Designing a minibinder for a MafI family immunity protein

The target is a MafI family immunity protein from a viral metagenome, or possibly one domain of it.

Target sequence: MKVTNTDLLKNRYKYSIDILEQNIVENHLDEKILLATQKLTPEFCVKYILDLDIEGGGEESYIFDVCYILGFQKHITEKELMDLIST

The 90-residue starting binder: SNYLTYKLLEEHMEGLSPKTKEVLINVLKDNFGEDFPEDLSVVIDVFSRLLLDIFKNIDSGNPDIDEEEADEITDKTLDLLEKLEEEEQQ

Computed backbone of the complex, before any changes:
């Protein structure tokens, strides 16, 4: 099933995580749009959204840290994300 | 091109409620001033960002805009995005 960024904007909380995973790389789904429109899992966020490269503190600093993700995905806890990162 | 995109926006604006029209016009003014950009992908990005701001406001638990107004603006912005994407593909 093909899903685009406009489809995400049109259909809030519609797509299963499996469909999103099939489309995120192929259709270049935007991380901010995903976070704002769909219900994600902690695993999906760690694999596809979370930027773990903290060394880049310059002008291009990361925007998708744990705090940012938790601001959009109210059903996800900090512990859930941190437990996945630590393994 | 620029003319067709401008005309499409103008036609879309005529069908909108005063509140929705004000919101869309202000987004255009805030991002482009008096000039319309040549790159249609920039216009699409601006309206996508408008939707993200609306969604964040609605989801915040203390929204500035009522749900019915937000739904209308969202609907009309999505309609506009579909038309702009169609124009970009041609």
């Amino acid at each position: 099933m093909k899903v685009t960024n406009t489809d995400l904007l049109k259909n809030r909380y519609k797509y299963s995580i499996d469909i999103l995973e099939q489309n995120i790389v192929e259709n270049h789904l935007d991380e901010k749009i995903l976070l704002a429109t769909q219900k994600l899992t902690p695993e999906f966020c760690v694999k596809y959204i979370l930027d773990l490269d903290i060394e880049g503190g310059g002008e291009e600093s990361y925007i998708f840290d744990v705090c940012y993700i938790l601001g959009f995905q109210k059903h996800i806890t900090e512990k859930e994300l941190m437990d996945l990162i630590s393994t | 091109s620029n003319y067709l995109t401008y005309k499409l926006l103008e036609e879309h604006m005529e069908g909108l409620s005063p509140k929705t029209k004000e919101v869309l016009i202000n987004v255009l003014k805030d991002n482009f001033g008096e000039d319309f950009p040549e790159d249609l992908s920039v216009v699409i990005d601006v309206f996508s960002r408008l939707l993200l701001d609306i969604f964040k406001n609605i989801d915040s638990g203390n929204p500035d805009i009522d749900e019915e107004e937000a739904d209308e603006i969202t609907d009309k912005t999505l309609d506009l995005l579909e038309k702009l994407e169609e124009e970009e593909q041609q």

The site is largely helical and mixes nonpolar target residues, such as Leu9 and Ile33, with the positively charged Lys10, Arg12 and Lys32. The binder meets it with its third and fourth helices. All structures and binding effects here are computed, not measured. Each design is compared with the parent sequence, meaning the best one so far, and its swaps carry forward only if it improves on that parent.

1. How would you describe the impact of E82L on binding? Strongly negative, the prediction says. Glu82, on the binder's fourth helix, forms a salt bridge with target Lys10. Leucine has no charge to offer, which may explain why the design finds no reliable bound position.

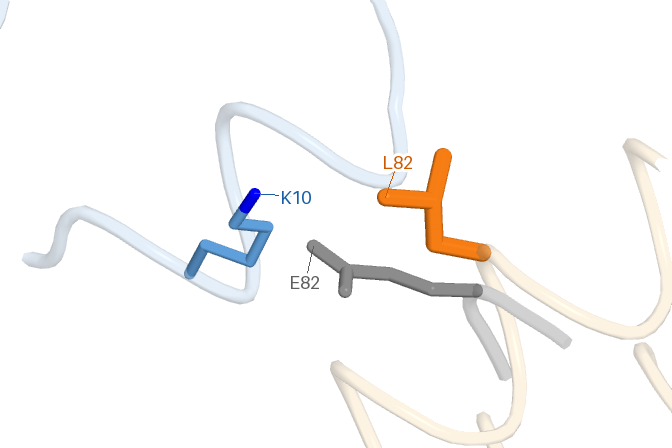
E82L overlaid on the parent's pose near target Lys10, with the old side chain gray, the new one orange and the target blue. These views use one predicted model apiece and draw its polar contacts as dashes; the discussion ignores those that don't recur across predictions.

2. Does the binder bind the target better with L78F? No, it is predicted to bind far worse. Leu78, also on the fourth helix, rests against target Leu9 and Lys10. With phenylalanine the docking becomes uncertain, perhaps because the ring is too bulky for that space.

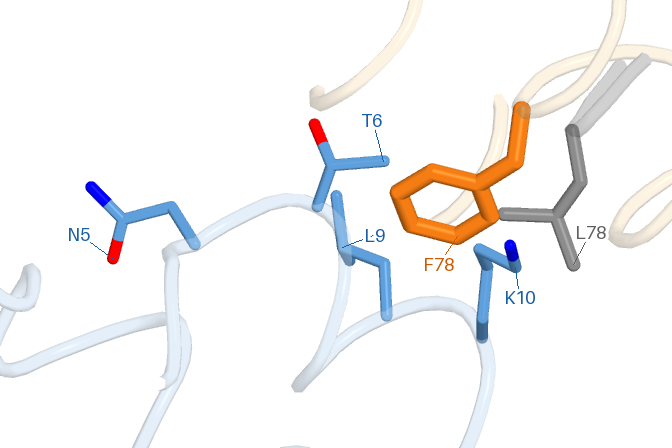
L78F overlaid on the parent's pose, with target Asn5, Thr6, Leu9 and Lys10.

3. If we swap in D59S, does the binder hold onto the target any differently? Yes, its modelled hold is much weaker. Asp59, on the third helix, makes a salt bridge with target Arg12 and a hydrogen bond to target Tyr13. Serine can hydrogen-bond but is short and neutral, so the lost charge pair plausibly explains why no convincing complex forms.

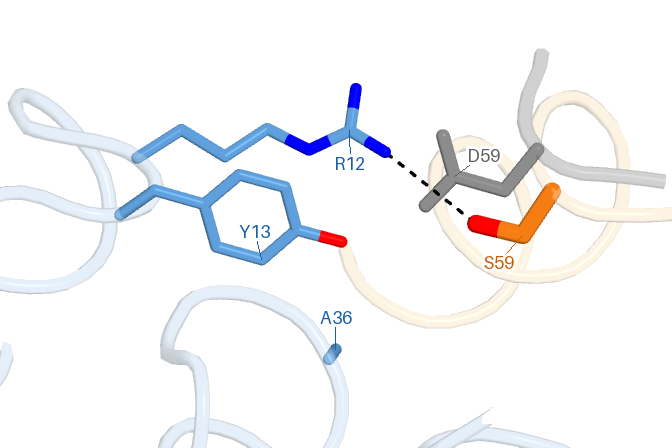
D59S beside target Arg12, Tyr13 and Ala36.

4. Is D59W harmful or helpful? Very harmful, by prediction. Tryptophan puts a large, uncharged ring where a small acid engages target Arg12 and Tyr13. The binder's placement becomes doubtful, and both bulk and lost charge could contribute.

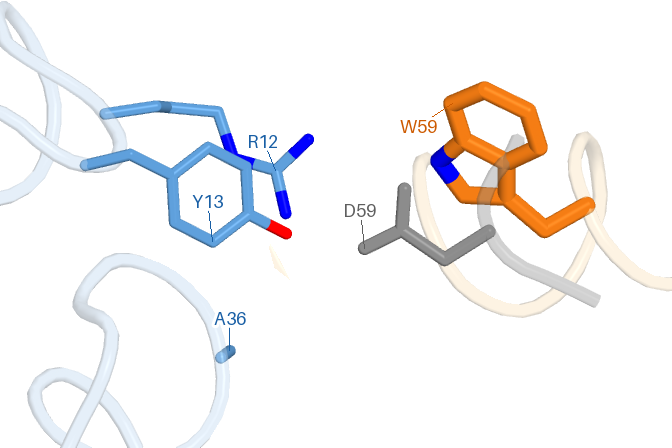
D59W overlaid on the parent's pose, with target Arg12, Tyr13 and Ala36.

5. True or false: would E82I outperform the parent sequence in binding? False, it is expected to fall far short. Like leucine, isoleucine cannot replace the salt bridge to target Lys10, and no dependable arrangement emerges. Together these swaps suggest that a nonpolar side chain is a poor substitute for the acid.

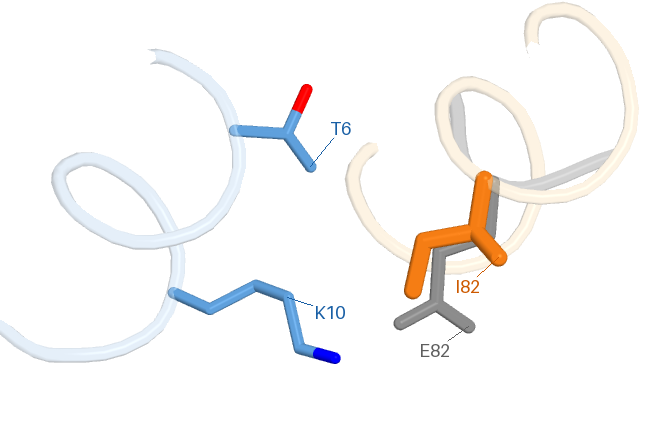
E82I overlaid on the parent's pose, with target Thr6 and Lys10.

6. What is the impact of D59E on binding? Sharply negative, as computed. Glutamate keeps the charge but is one carbon longer, and the binder no longer docks convincingly. Engaging target Arg12 and Tyr13 seems to depend on reach as well as charge.

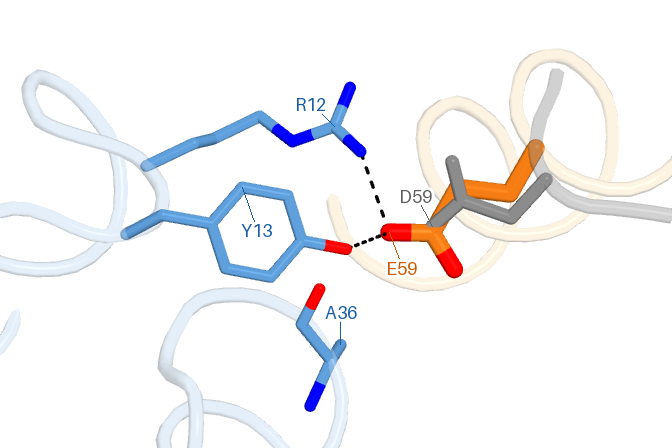
D59E beside target Arg12, Tyr13 and Ala36.

7. Does the binder do better with E85N? No, predicted binding is much worse. Glu85, on the fourth helix, lies against target Thr6 and hydrogen-bonds to it. Asparagine is shorter and neutral, so it may fail to keep that bond, though the modelled complex is too uncertain to tell.

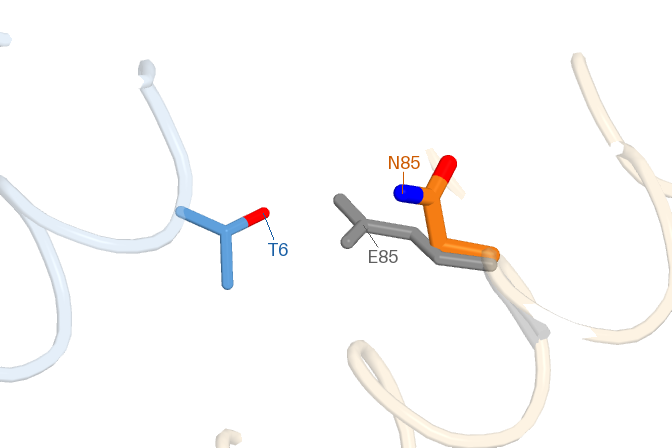
E85N overlaid on the parent's pose, with target Thr6.

8. If we swap in R49Y, does the binder's hold change? Yes, it is predicted to hold on far better. Arg49, on the third helix, has no lasting contact with the target, whereas Tyr49 hydrogen-bonds to target Asp30 and lies against Asp30 and Lys32. The ring offers packing surface and a polar tip, and removing a positive charge near Lys32 may also help. Elsewhere, binder Leu52 gains contact with target Ala36, while binder Phe55 and Glu85 lose their packing against target Thr37 and Thr6, respectively. This design becomes the parent sequence.

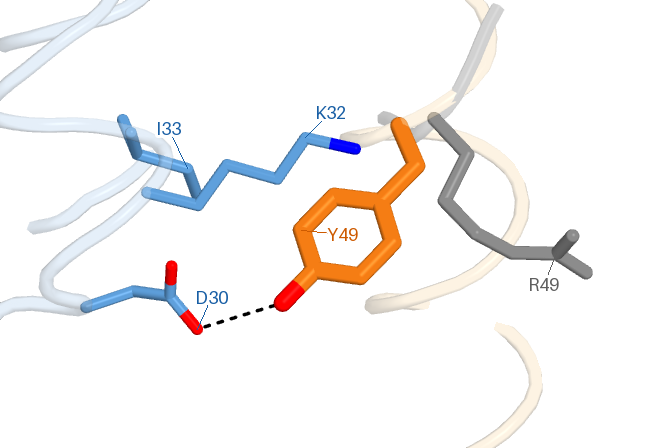
R49Y beside target Asp30, Lys32 and Ile33.

9. Is M13V/S48E harmful or helpful? Very harmful in the prediction, with no clear binding position. Met13, on the first helix, makes no regular target contact, and Ser48, on the third, only grazes target Leu9 and Ile33. A larger, charged side chain beside those nonpolar residues could be costly, but this design cannot separate the two swaps.

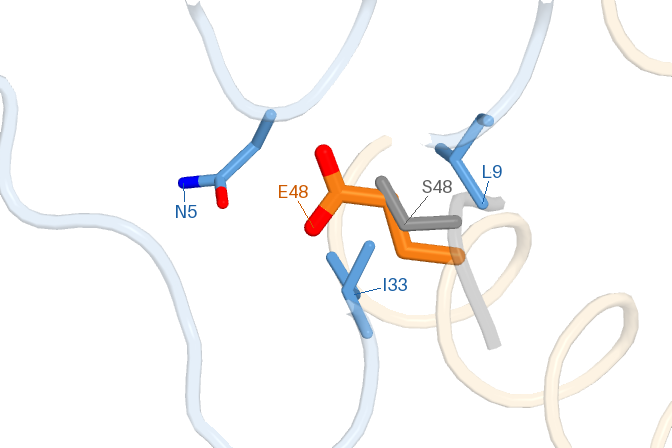
S48E beside target Asn5, Leu9 and Ile33.

10. True or false: would K76E/L78I outperform the parent sequence? True, it is predicted to bind better. Both swaps are on the fourth helix. Position 76 has no consistent target contact before or after, and Ile78 keeps leucine's contact with target Lys10 but not with Leu9. The contacts do not explain the gain, and neither swap can take sole credit. Both carry forward alongside R49Y.

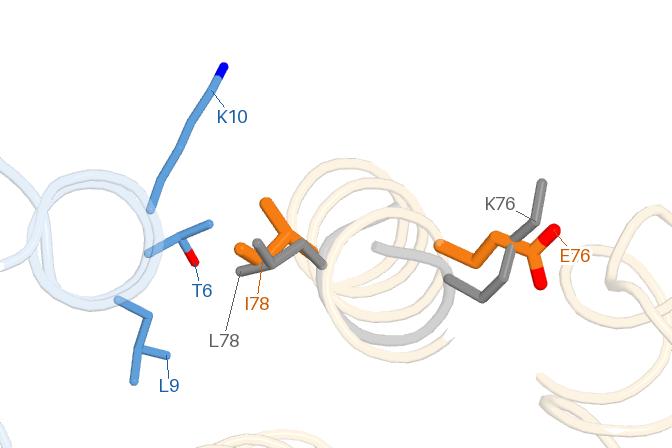
K76E/L78I, with target Thr6, Leu9 and Lys10.

11. How would you describe the effect of S48D? Strongly negative for predicted binding. Serine only brushes target Leu9 and Ile33, yet aspartate alone leaves the binder without a settled position. Burying a charge against nonpolar residues is a likely cause, and would also fit the design containing S48E.

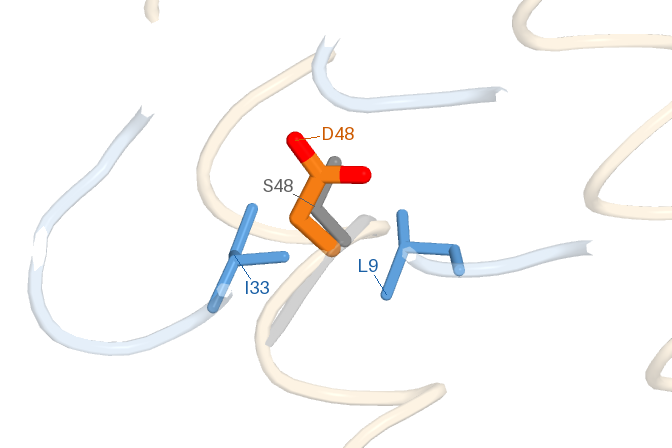
S48D overlaid on the parent's pose, with target Leu9 and Ile33.

12. Does the binder bind better with D59Q? No, it is expected to bind far worse. In this parent, Asp59 still forms its salt bridge with target Arg12. Glutamine is longer and neutral, and gives no trustworthy complex. With serine, tryptophan and glutamate also faring badly, the position appears to need a short acid.

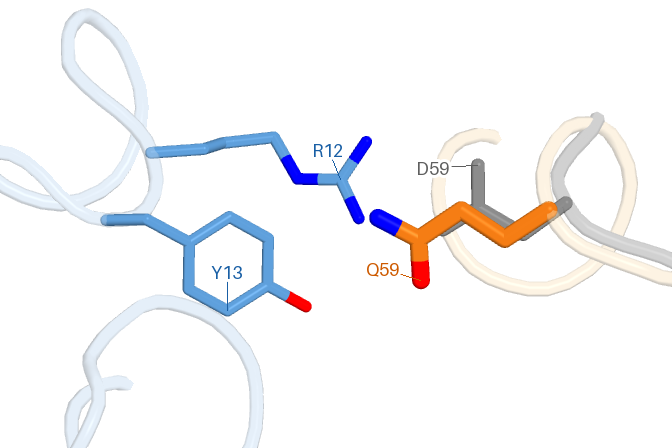
D59Q overlaid on the parent's pose, with target Arg12 and Tyr13.

13. With L51R swapped in, does the binder hold on any differently? Yes, it loses much of its predicted hold. Leu51, on the third helix, makes a hydrophobic contact with target Leu9. Arginine leaves the docking unresolved, probably because a long, charged side chain suits this greasy spot poorly.

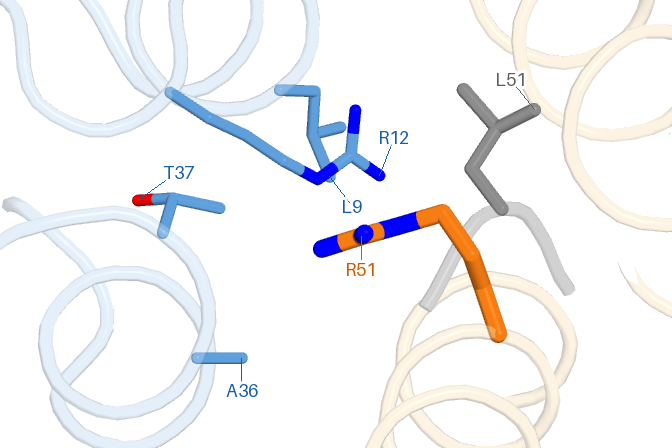
L51R beside target Leu9, Arg12, Ala36 and Thr37.

14. Is L52A harmful or helpful? Helpful, the prediction suggests. Leu52, on the third helix, touches target Leu9, Lys32, Ile33 and Ala36, while alanine reaches only Lys32. Its neighbours gain, however: binder Asp53 forms a salt bridge with target Lys32, binder Phe55 regains target Thr37, and binder Lys56 meets target Phe72. The smaller side chain may let the helix settle more favourably. L52A joins the parent sequence.

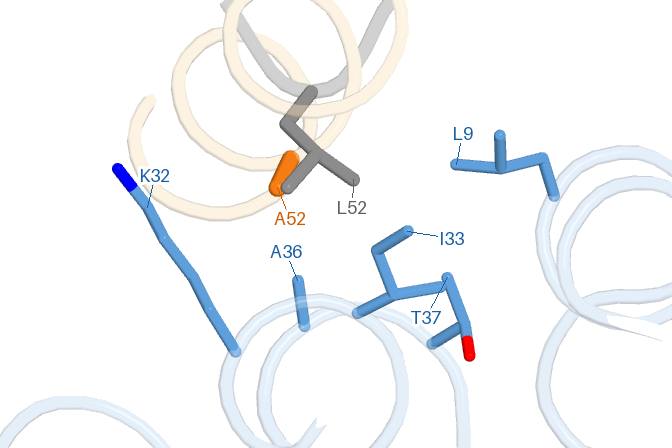
L52A beside target Leu9, Lys32, Ile33, Ala36 and Thr37.

15. True or false: would E85A beat the parent sequence? False, its computed binding is far weaker. Alanine gives up the hydrogen bond to target Thr6 and makes no stable contact in return, and binder Phe55 loses touch with target Leu9. Taken with E85N, this suggests the position needs glutamate's reach and hydrogen-bonding tip.

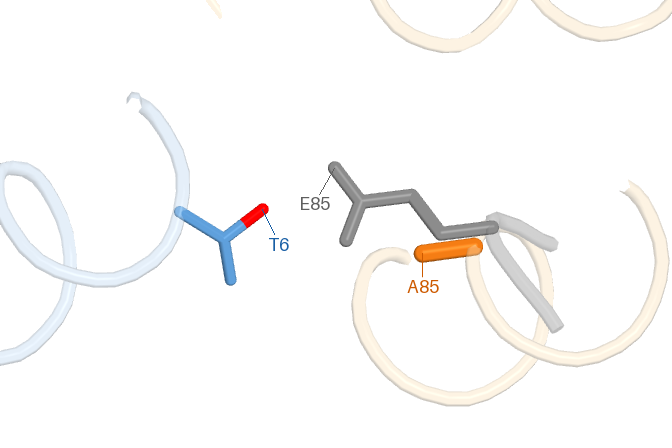
E85A beside target Thr6.

16. What impact does K56E have on binding? A negative one, as modelled. Lys56, on the third helix, lies against target Gly71 and Phe72, while glutamate keeps only Phe72. Lysine's longer chain may cover this patch better, though the reversed charge could also matter. Lys56 stays.

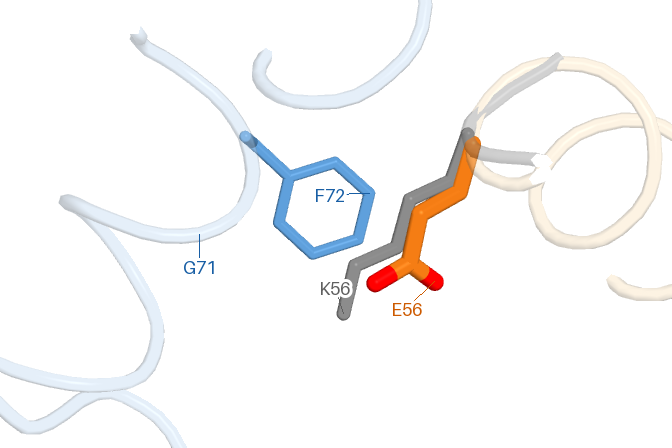
K56E beside target Gly71 and Phe72.

The best design overall is design 14, which carries R49Y/L52A/K76E/L78I and is predicted to bind far better than the starting binder.

Its sequence: SNYLTYKLLEEHMEGLSPKTKEVLINVLKDNFGEDFPEDLSVVIDVFSYLLADIFKNIDSGNPDIDEEEADEITDETIDLLEKLEEEEQQ

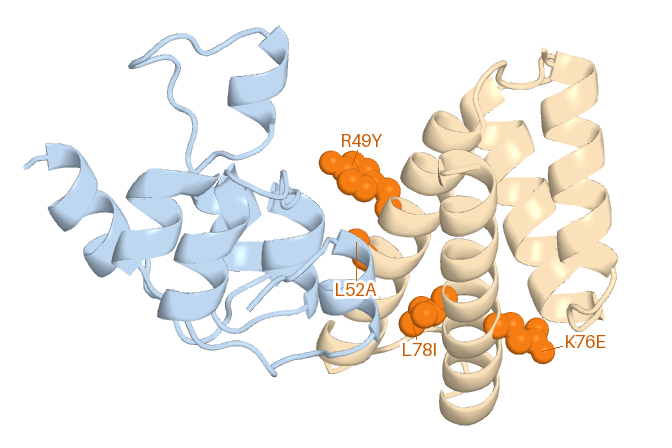
The final complex, with the target pale blue, the binder pale orange and the side chains that differ from the start as orange spheres.

So what does this target want from a binder? The predictions favor acids facing its polar residues: binder Asp59 at target Arg12 and Tyr13, Glu82 at target Lys10, and Glu85 at target Thr6. Binder Asp53 also pairs with target Lys32, though no swap tests it. For packing, they favor Tyr49 beside target Asp30, Lys32 and Ile33, Leu51 on target Leu9, a small Ala52, and a long Lys56 across target Gly71 and Phe72. Binder Phe55, also untested, covers target Leu9, Arg12 and Thr37, and binder position 78 suits an aliphatic side chain, with isoleucine tried only together with Glu76.

On the binder, the predictions argue against acids at 48 or 56, arginine at 51, a bulky ring at 78, nonpolar replacements at 82 and shorter side chains at 85. They also disfavor every replacement tried for Asp59, even glutamate, so matching a charge appears to be insufficient without the right length.